Side-chain swaps in a nanobody directed at a DUF2249 domain

An isoleucine at the start of a helix lies at the centre of the site considered here, on a DUF2249 domain-containing protein. The binder, a 122-residue nanobody (VHH), approaches it with all three of its CDR loops. Every structure and every effect on binding described below is computed, and none has been measured.

The target sequence, which may be one domain of the protein, is: MAQENIELSEKPGDSGCACGHHHVEFPELDVQQIPGEVRHATIFGALEAIQPGRGLIIRTTHDPIPLLQQLGQRHPGKYNMEYLERGPQQWRIQFTLA

The starting nanobody is: QVQLVESGGGSVQPGESLRLSCQASGRNGNLDVMAWYRQAPGKQRELVARIWDFGLKLYGDSAWGRFTISRDNTRNTVYLQMTSLNVEDTAVYYCNGLQFSPDNYPEMDEYWGRGTQVTVSS

Computed backbone of the complex, before any changes:
Amino acid sequence: MAQENIELSEKPGDSGCACGHHHVEFPELDVQQIPGEVRHATIFGALEAIQPGRGLIIRTTHDPIPLLQQLGQRHPGKYNMEYLERGPQQWRIQFTLA
Amino acid sequence: QVQLVESGGGSVQPGESLRLSCQASGRNGNLDVMAWYRQAPGKQRELVARIWDFGLKLYGDSAWGRFTISRDNTRNTVYLQMTSLNVEDTAVYYCNGLQFSPDNYPEMDEYWGRGTQVTVSS
Repeated sequence: MAQENIELSEKPGDSGCACGHHHVEFPELDVQQIPGEVRHATIFGALEAIQPGRGLIIRTTHDPIPLLQQLGQRHPGKYNMEYLERGPQQWRIQFTLA
Repeated sequence: QVQLVESGGGSVQPGESLRLSCQASGRNGNLDVMAWYRQAPGKQRELVARIWDFGLKLYGDSAWGRFTISRDNTRNTVYLQMTSLNVEDTAVYYCNGLQFSPDNYPEMDEYWGRGTQVTVSS
């Protein structure tokens, strides 16, 4: 029986930066600023560019259900997907390589 | 073309648990995304939980920490395990399914079940 997971409260680990800044986790892409005609291709291209140990955050104004389905279906097992923010005004989904 | 049939509803007391099931049937009945919604009397329908066929889950605020969605793709069935039920969970619970339409991205075909009543009363 799976152990119940309470809200994910992961904080970035120790900073390796001697300057006292926290780690910049991952770049964030605001989907609404991408013209609709190229939005799909731009998002997929950005995700394809993720390197091991790195990630990308996608920010949208709606739950991106079809995008997540297409990624999961076309690239099974390639990405870990995590909702960082679940609306209603803003949705943020983090992608890392599995 | 796809039918969704819910089961597992009923009457329980506060603090008890229920498990809802929804089975998809029809041609190619394994839907890409499945979800539970609910509608209490006098309120709008709201998302309870959603699950993609590859295992990603999303919970609405009403379900957070108390409900668990899961699915069995070989049986085309989605489940909602509800715990710590209270009177405010009284509603008709609806199964929802989405099927990808590659020629009409980003839209998906949508299917609804007829609902199952859950009643929590002391």

Residues are numbered sequentially along each chain, without an antibody numbering scheme. The isoleucine is the target's I65, and the helical part of the site continues through P66, L68, Q69, Q70, G72 and Q73. Beside it lie the loop residue D63 and the strand residues M81, Y83 and R86. In the starting model, the nanobody's V33, R50, W52 and L98 gather around I65, while its F54, L56 and L58 extend the interface towards the strands. All swaps are in the nanobody. Each mutant is made from, and compared with, the best design so far, called the template.

(1) D53N/F54L ranks far worse than the starting design. In the template, CDR2 residue F54 lies against the target's L68, G72 and M81, whereas D53 only grazes Q69. The mutant cannot be placed on the target with confidence. Leucine may cover this shallow surface less well than a flat ring, but the lost charge at position 53 could also contribute.

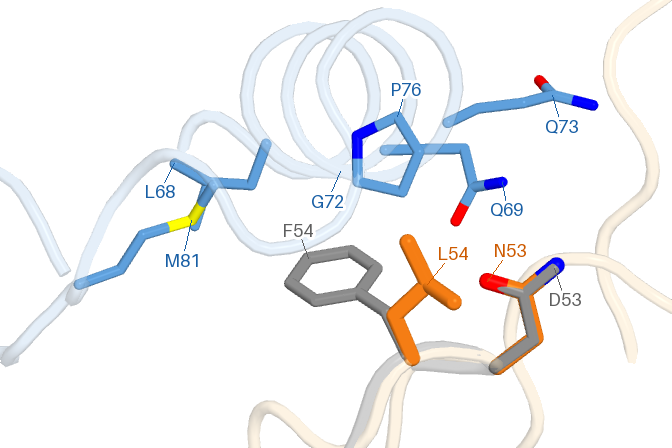
D53N/F54L overlaid on the template's pose near target L68, Q69, G72 and M81, with old side chains in gray, new ones in orange and target residues in blue. Only one of the repeated predictions is pictured each time, with dashes for its possible hydrogen bonds; the discussion ignores those that don't recur across predictions.

(2) W52Y is predicted to be neutral, and the template is unchanged. The tryptophan in CDR2 rests on the target's I65, L68, Q69 and Y83 and donates a hydrogen bond to the I65 backbone. Tyrosine retains the packing on I65, L68 and Q69 but hydrogen-bonds to Y83 instead. Elsewhere in the binder, F54 reaches Q69 and V33 leaves I65, so gains and losses appear to balance.

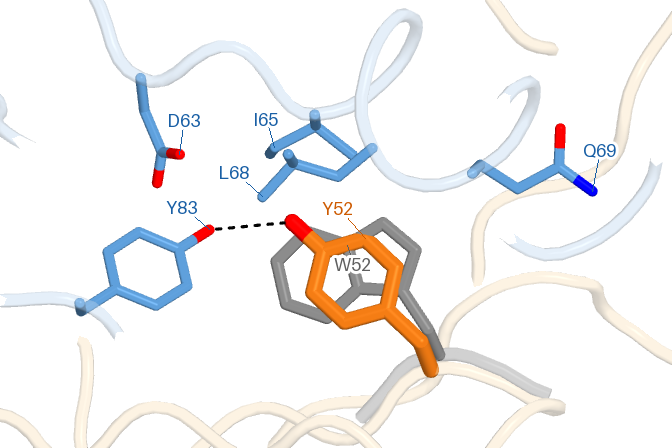
W52Y among target I65, L68, Q69 and Y83.

(3) With D32S/R50Q, the modelled interface deteriorates severely. D32 in CDR1 normally sits against the target's Q69, and R50 in CDR2 forms a salt bridge with D63 while touching I65. No reliable pose remains. A neutral glutamine cannot replace the ion pair, which is a plausible cause, although the serine is not tested separately.

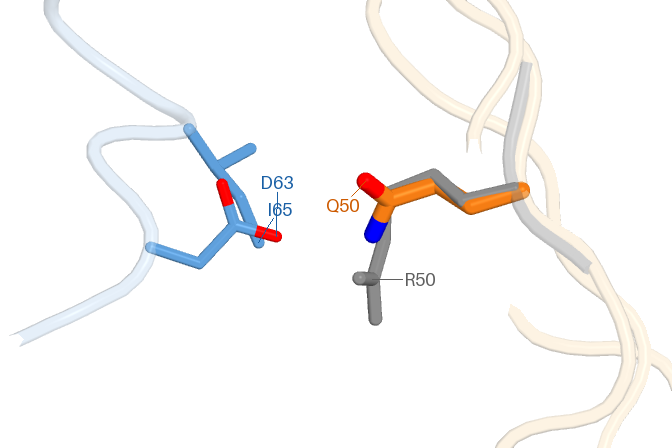
R50Q superposed on the template's pose, with target D63 and I65.

(4) D32Y/F54I is predicted to be strongly deleterious. It places a bulky ring where the binder's D32 meets target Q69, and removes the ring that covers target L68, G72 and M81. The resulting pose is too uncertain to interpret. Crowding in CDR1 and a poor fit of the branched isoleucine are both possible.

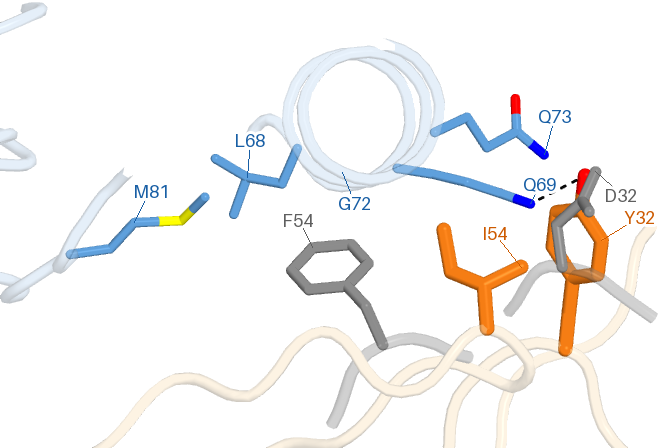
D32Y/F54I beside target L68, Q69, G72 and M81.

(5) K57Y ranks worse than the template. Both lysine and tyrosine make only marginal contact with the target's Y83 from this CDR2 position, so the new ring adds little. The hydrogen bond from binder W52 to the target's I65 backbone disappears, suggesting an indirect disturbance of the loop.

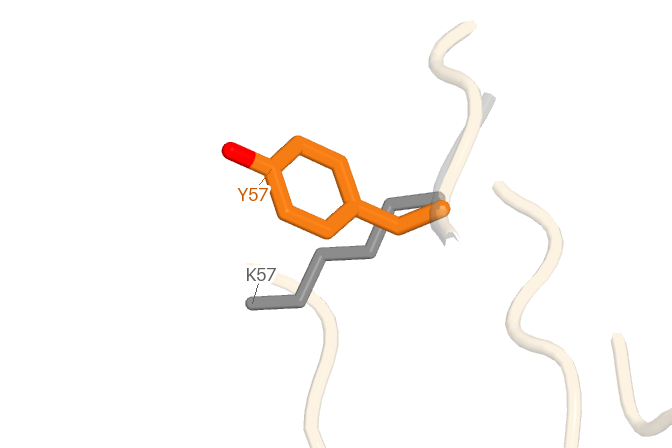
The K57Y swap, with no target residue near enough to be drawn.

(6) L56I/L58I is expected to reduce affinity sharply. Of these CDR2 leucines, L56 contacts the target's L68 and M81, and L58 contacts Y83 and R86. The isomers are just as hydrophobic, yet they yield no dependable binding mode. Shape is therefore the likelier problem, since isoleucine branches next to the backbone, but either position could be responsible.

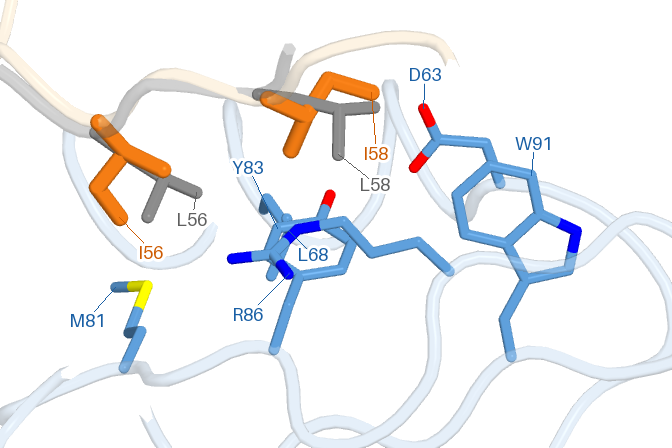
L56I/L58I facing target L68, M81, Y83 and R86.

(7) For R50P/Y105F the modelled interface deteriorates, and the mutant is set aside. Proline still touches the target's I65 but has no salt bridge to D63. The pose shifts, and in CDR3 F105 settles on target H40 and Q70, which the tyrosine only brushed, while F100 reaches P66 and Q69. In exchange, binder W52 loses Y83, and F54 loses L68 and M81. The CDR3 gains apparently fail to repay the CDR2 losses.

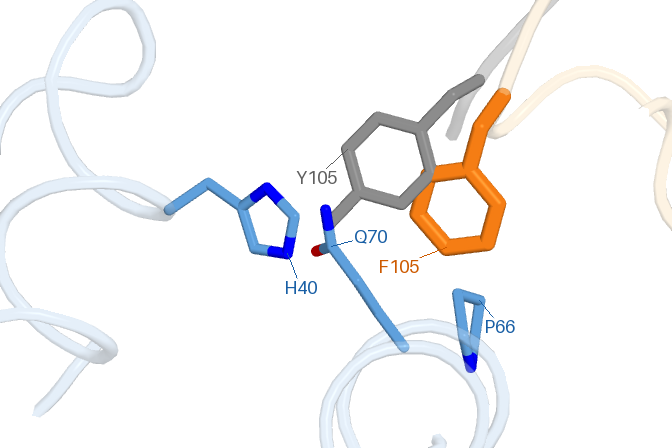
Y105F near target H40, P66 and Q70, with the earlier binder overlaid on the mutant's pose.

(8) Y105L is predicted to be beneficial and becomes the template. The tyrosine's faint contact with target H40 and Q70 gives way to a leucine with no persistent contact at all. The gains lie elsewhere in the binder, where F100 now rests on target P66 and Q69, and F54 extends to Q69. A smaller residue at 105 may let CDR3 settle against the helix, here with the salt bridge intact.

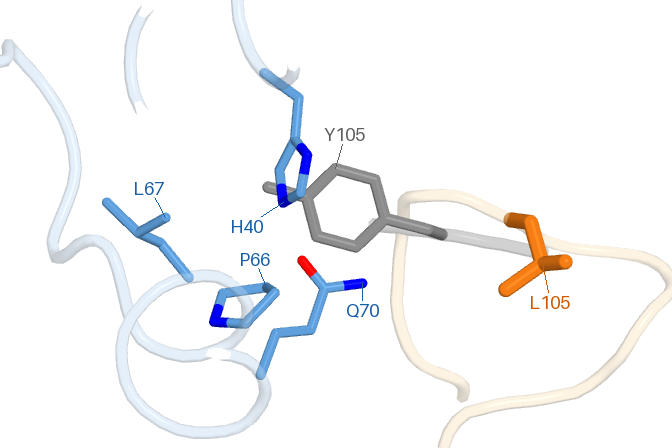
Y105L alongside target H40, P66, L67 and Q70.

(9) F54Y ranks worse than this new template. Phenylalanine spans the target's L68, Q69, G72 and M81. Tyrosine gains a hydrogen bond to the L68 backbone and stays on L68 and G72, but gives up Q69 and M81. In this background, the polar bond seems not to compensate for the lost packing.

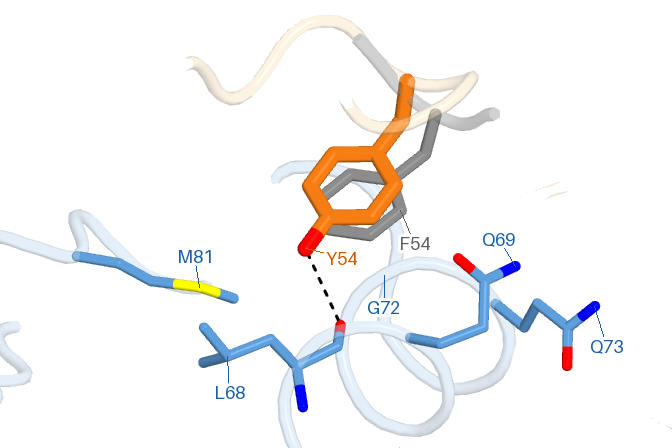
F54Y against target L68, Q69, G72 and M81.

(10) A large loss of affinity is expected from R50K. The arginine's bridge to target D63 and its contact with I65 have no trustworthy counterpart, because the mutant's pose is unresolved. Positive charge alone is evidently insufficient, and the reach and flat guanidinium group of arginine may matter. The milder outcome of the proline-containing mutant, with its shifted pose, shows that a modelled complex can nonetheless form without the bridge.

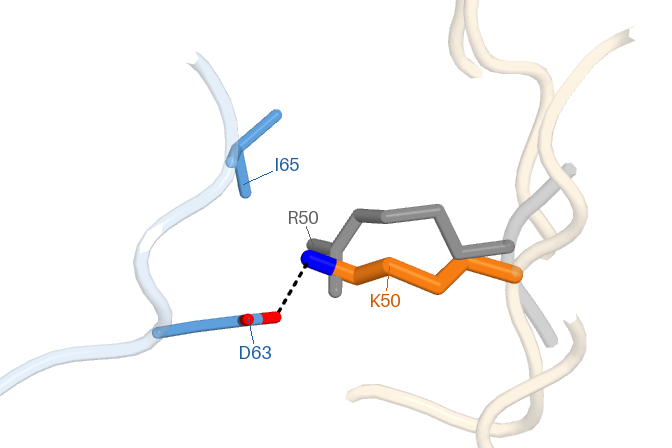
R50K next to target D63 and I65.

(11) The modelled interface improves with W52Y/L58V, and both swaps are carried forward. Y52 keeps the target's I65, L68 and Q69 but lacks the tryptophan's backbone hydrogen bond and Y83 contact. V58 holds Y83 and releases R86. Binder L56 leaves L68, while D53 now lies against Q73. These mostly lost contacts do not explain the gain well, although smaller side chains may allow CDR2 to reseat. W52Y was neutral in an earlier background and L58V is untested alone, so the credit belongs to the pair.

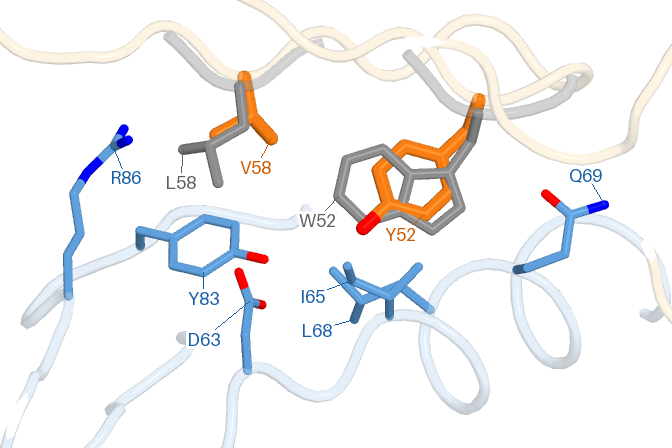
W52Y/L58V with target I65, L68, Q69, Y83 and R86.

(12) F54N is predicted to be highly deleterious. The ring that covers target L68, Q69, G72 and M81 is replaced by a small polar amide, and no credible pose is found. This single swap supports the inference that position 54 needs a broad side chain, particularly over a glycine, which leaves the helix surface open.

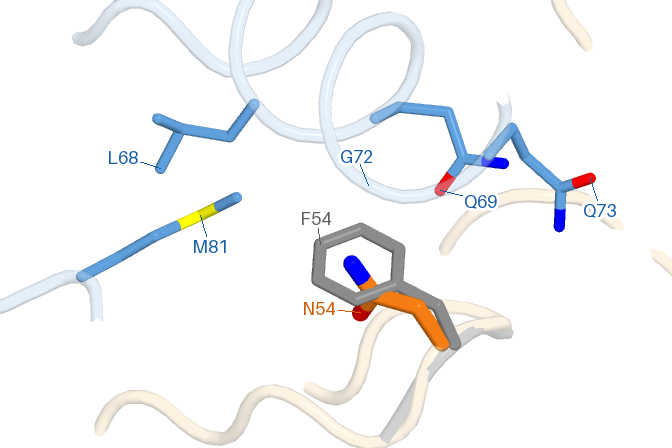
F54N laid onto the template's pose beside target L68, Q69, G72 and M81.

(13) D32F/Y52F ranks far below the template. F32 touches the target's Q69 as the aspartate did, while F52 keeps I65 and L68 but loses Q69. Binder V33 also parts from I65 and Q69, and D53 no longer packs against Q73. The loosening across two loops could stem from added bulk at 32, the missing hydroxyl at 52, or both.

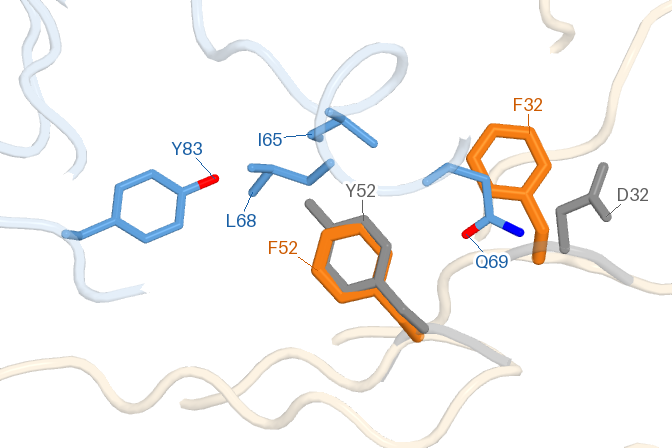
D32F/Y52F near target I65, L68, Q69 and Y83.

(14) Y52V/D53P is expected to reduce affinity greatly. In the template, Y52 covers target I65, L68 and Q69, and D53 hydrogen-bonds to Q69 and Q73. The mutant has no convincing placement. Valine is probably too short to span that surface, and proline both removes the polar side chain and constrains the loop.

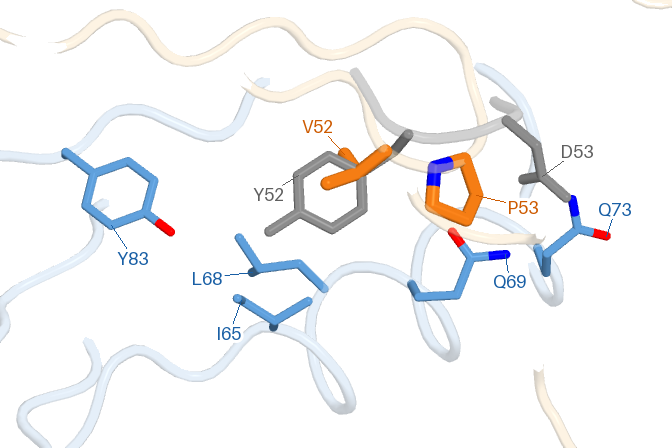
Y52V/D53P on the template's pose, with target I65, L68, Q69 and Q73.

(15) Under V33T/R50E the modelled interface deteriorates drastically. V33 in CDR1 lies on the target's I65 and Q69, and R50 pairs with D63. The swaps introduce a hydroxyl beside the isoleucine and a like charge opposite the aspartate, and the pose becomes indeterminate. Repulsion is a reasonable explanation, though the threonine's share is unknown.

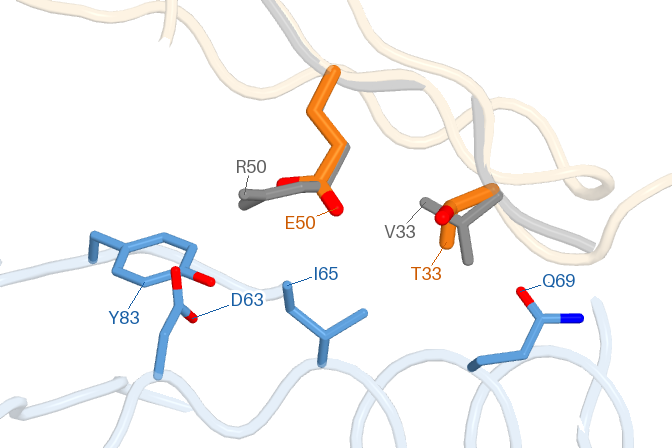
V33T/R50E superposed on the template's pose near target D63, I65 and Q69.

(16) D53S/F54Y is expected to enhance affinity and becomes the template. S53 gives up the aspartate's contacts with target Q73 and hydrogen-bonds to Q69 through both its backbone and its side chain. Y54 again bonds to the L68 backbone and loses M81, but now retains Q69 as well as L68 and G72. Since F54Y alone ranked worse earlier, its value may depend on the neighbouring serine or on the inherited W52Y/L58V.

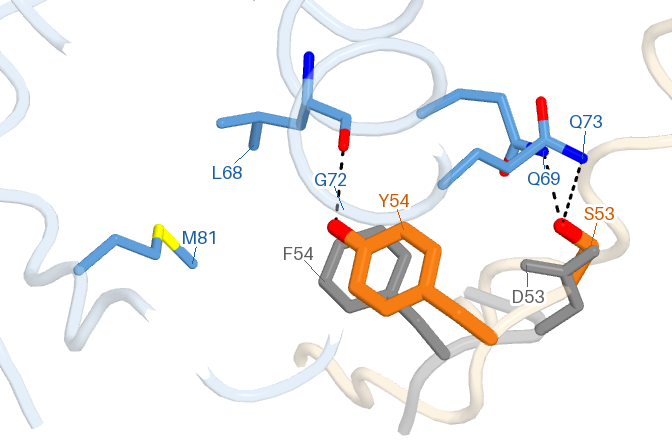
D53S/F54Y beside target L68, Q69, G72 and Q73.

(17) F100I/D103G is predicted to be neutral and is not retained. In CDR3, isoleucine preserves the phenylalanine's packing on target P66 and Q69 but loses Q70. G103 skims H40 and Q70, where the aspartate had no lasting contact. The pose shifts with little change in rank, suggesting some tolerance at this edge of the interface.

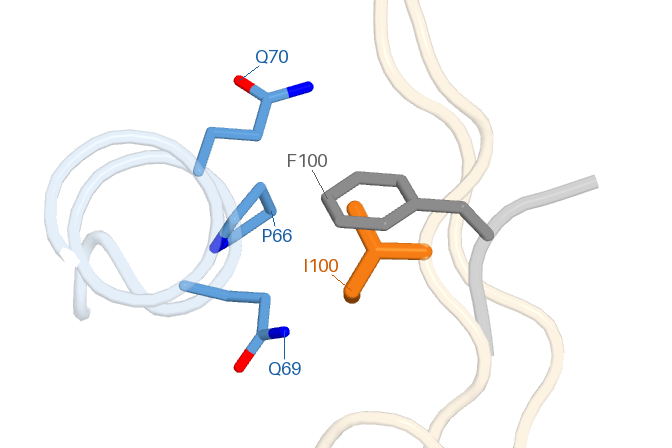
F100I against target P66, Q69 and Q70.

(18) Y52M ranks much worse. Methionine maintains the contacts with target I65 and L68 but, like the earlier phenylalanine, loses Q69. Hydrophobic bulk thus appears insufficient here, and a ring bearing a polar group, as in tyrosine or tryptophan, may better suit a surface shared by aliphatic residues and a glutamine.

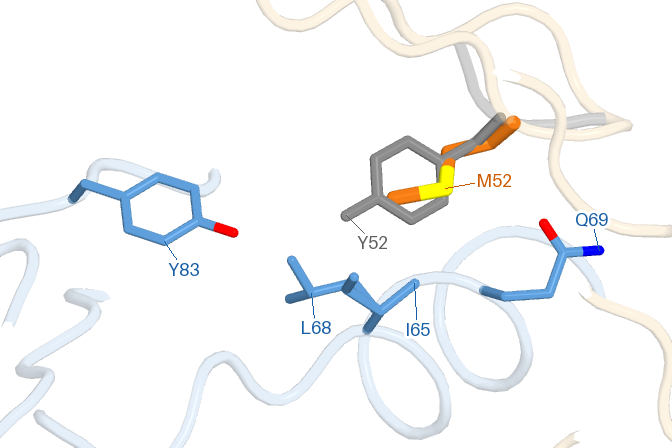
Y52M among target I65, L68, Q69 and Y83.

The best design overall is mutant 16, which carries W52Y/D53S/F54Y/L58V/Y105L. It ranks far better than the start, and its interface is predicted with confidence.

Its sequence is: QVQLVESGGGSVQPGESLRLSCQASGRNGNLDVMAWYRQAPGKQRELVARIYSYGLKVYGDSAWGRFTISRDNTRNTVYLQMTSLNVEDTAVYYCNGLQFSPDNLPEMDEYWGRGTQVTVSS

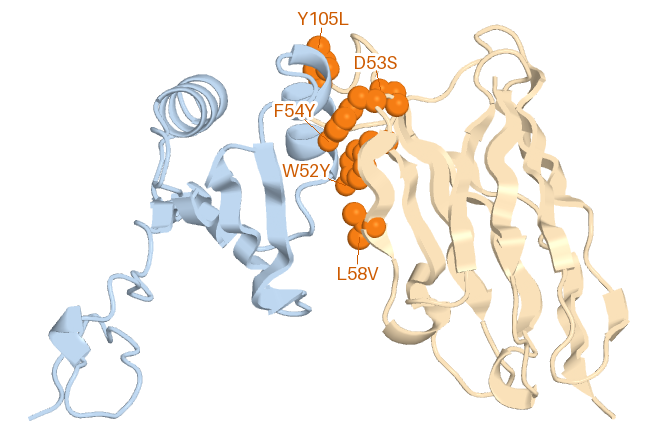
The final complex, with the target in pale blue, the nanobody in pale orange and side chains that differ from the start as orange spheres.

The predictions favor a binder that covers the target's I65, L68 and Q69 with tyrosine or tryptophan at position 52, supported around I65 by V33 and L98. Arginine at 50 is preferred opposite target D63. Position 54 calls for an aromatic ring over target L68 and G72, with tyrosine favored in the final background, where S53 hydrogen-bonds to Q69. On the strands, binder L56 and V58 meet M81 and Y83, and the backbone of binder Y59 bonds to R86. In CDR3, hydrophobic residues at 100 and 108 cover target P66, and leucine is preferred to tyrosine at 105. The predictions argue against lysine at 50, methionine at 52, asparagine at 54 and tyrosine at 57. Other replacements of R50 or D32, aliphatic residues at 54 and isoleucines at 56 and 58 also warrant caution, although they appear only in paired swaps.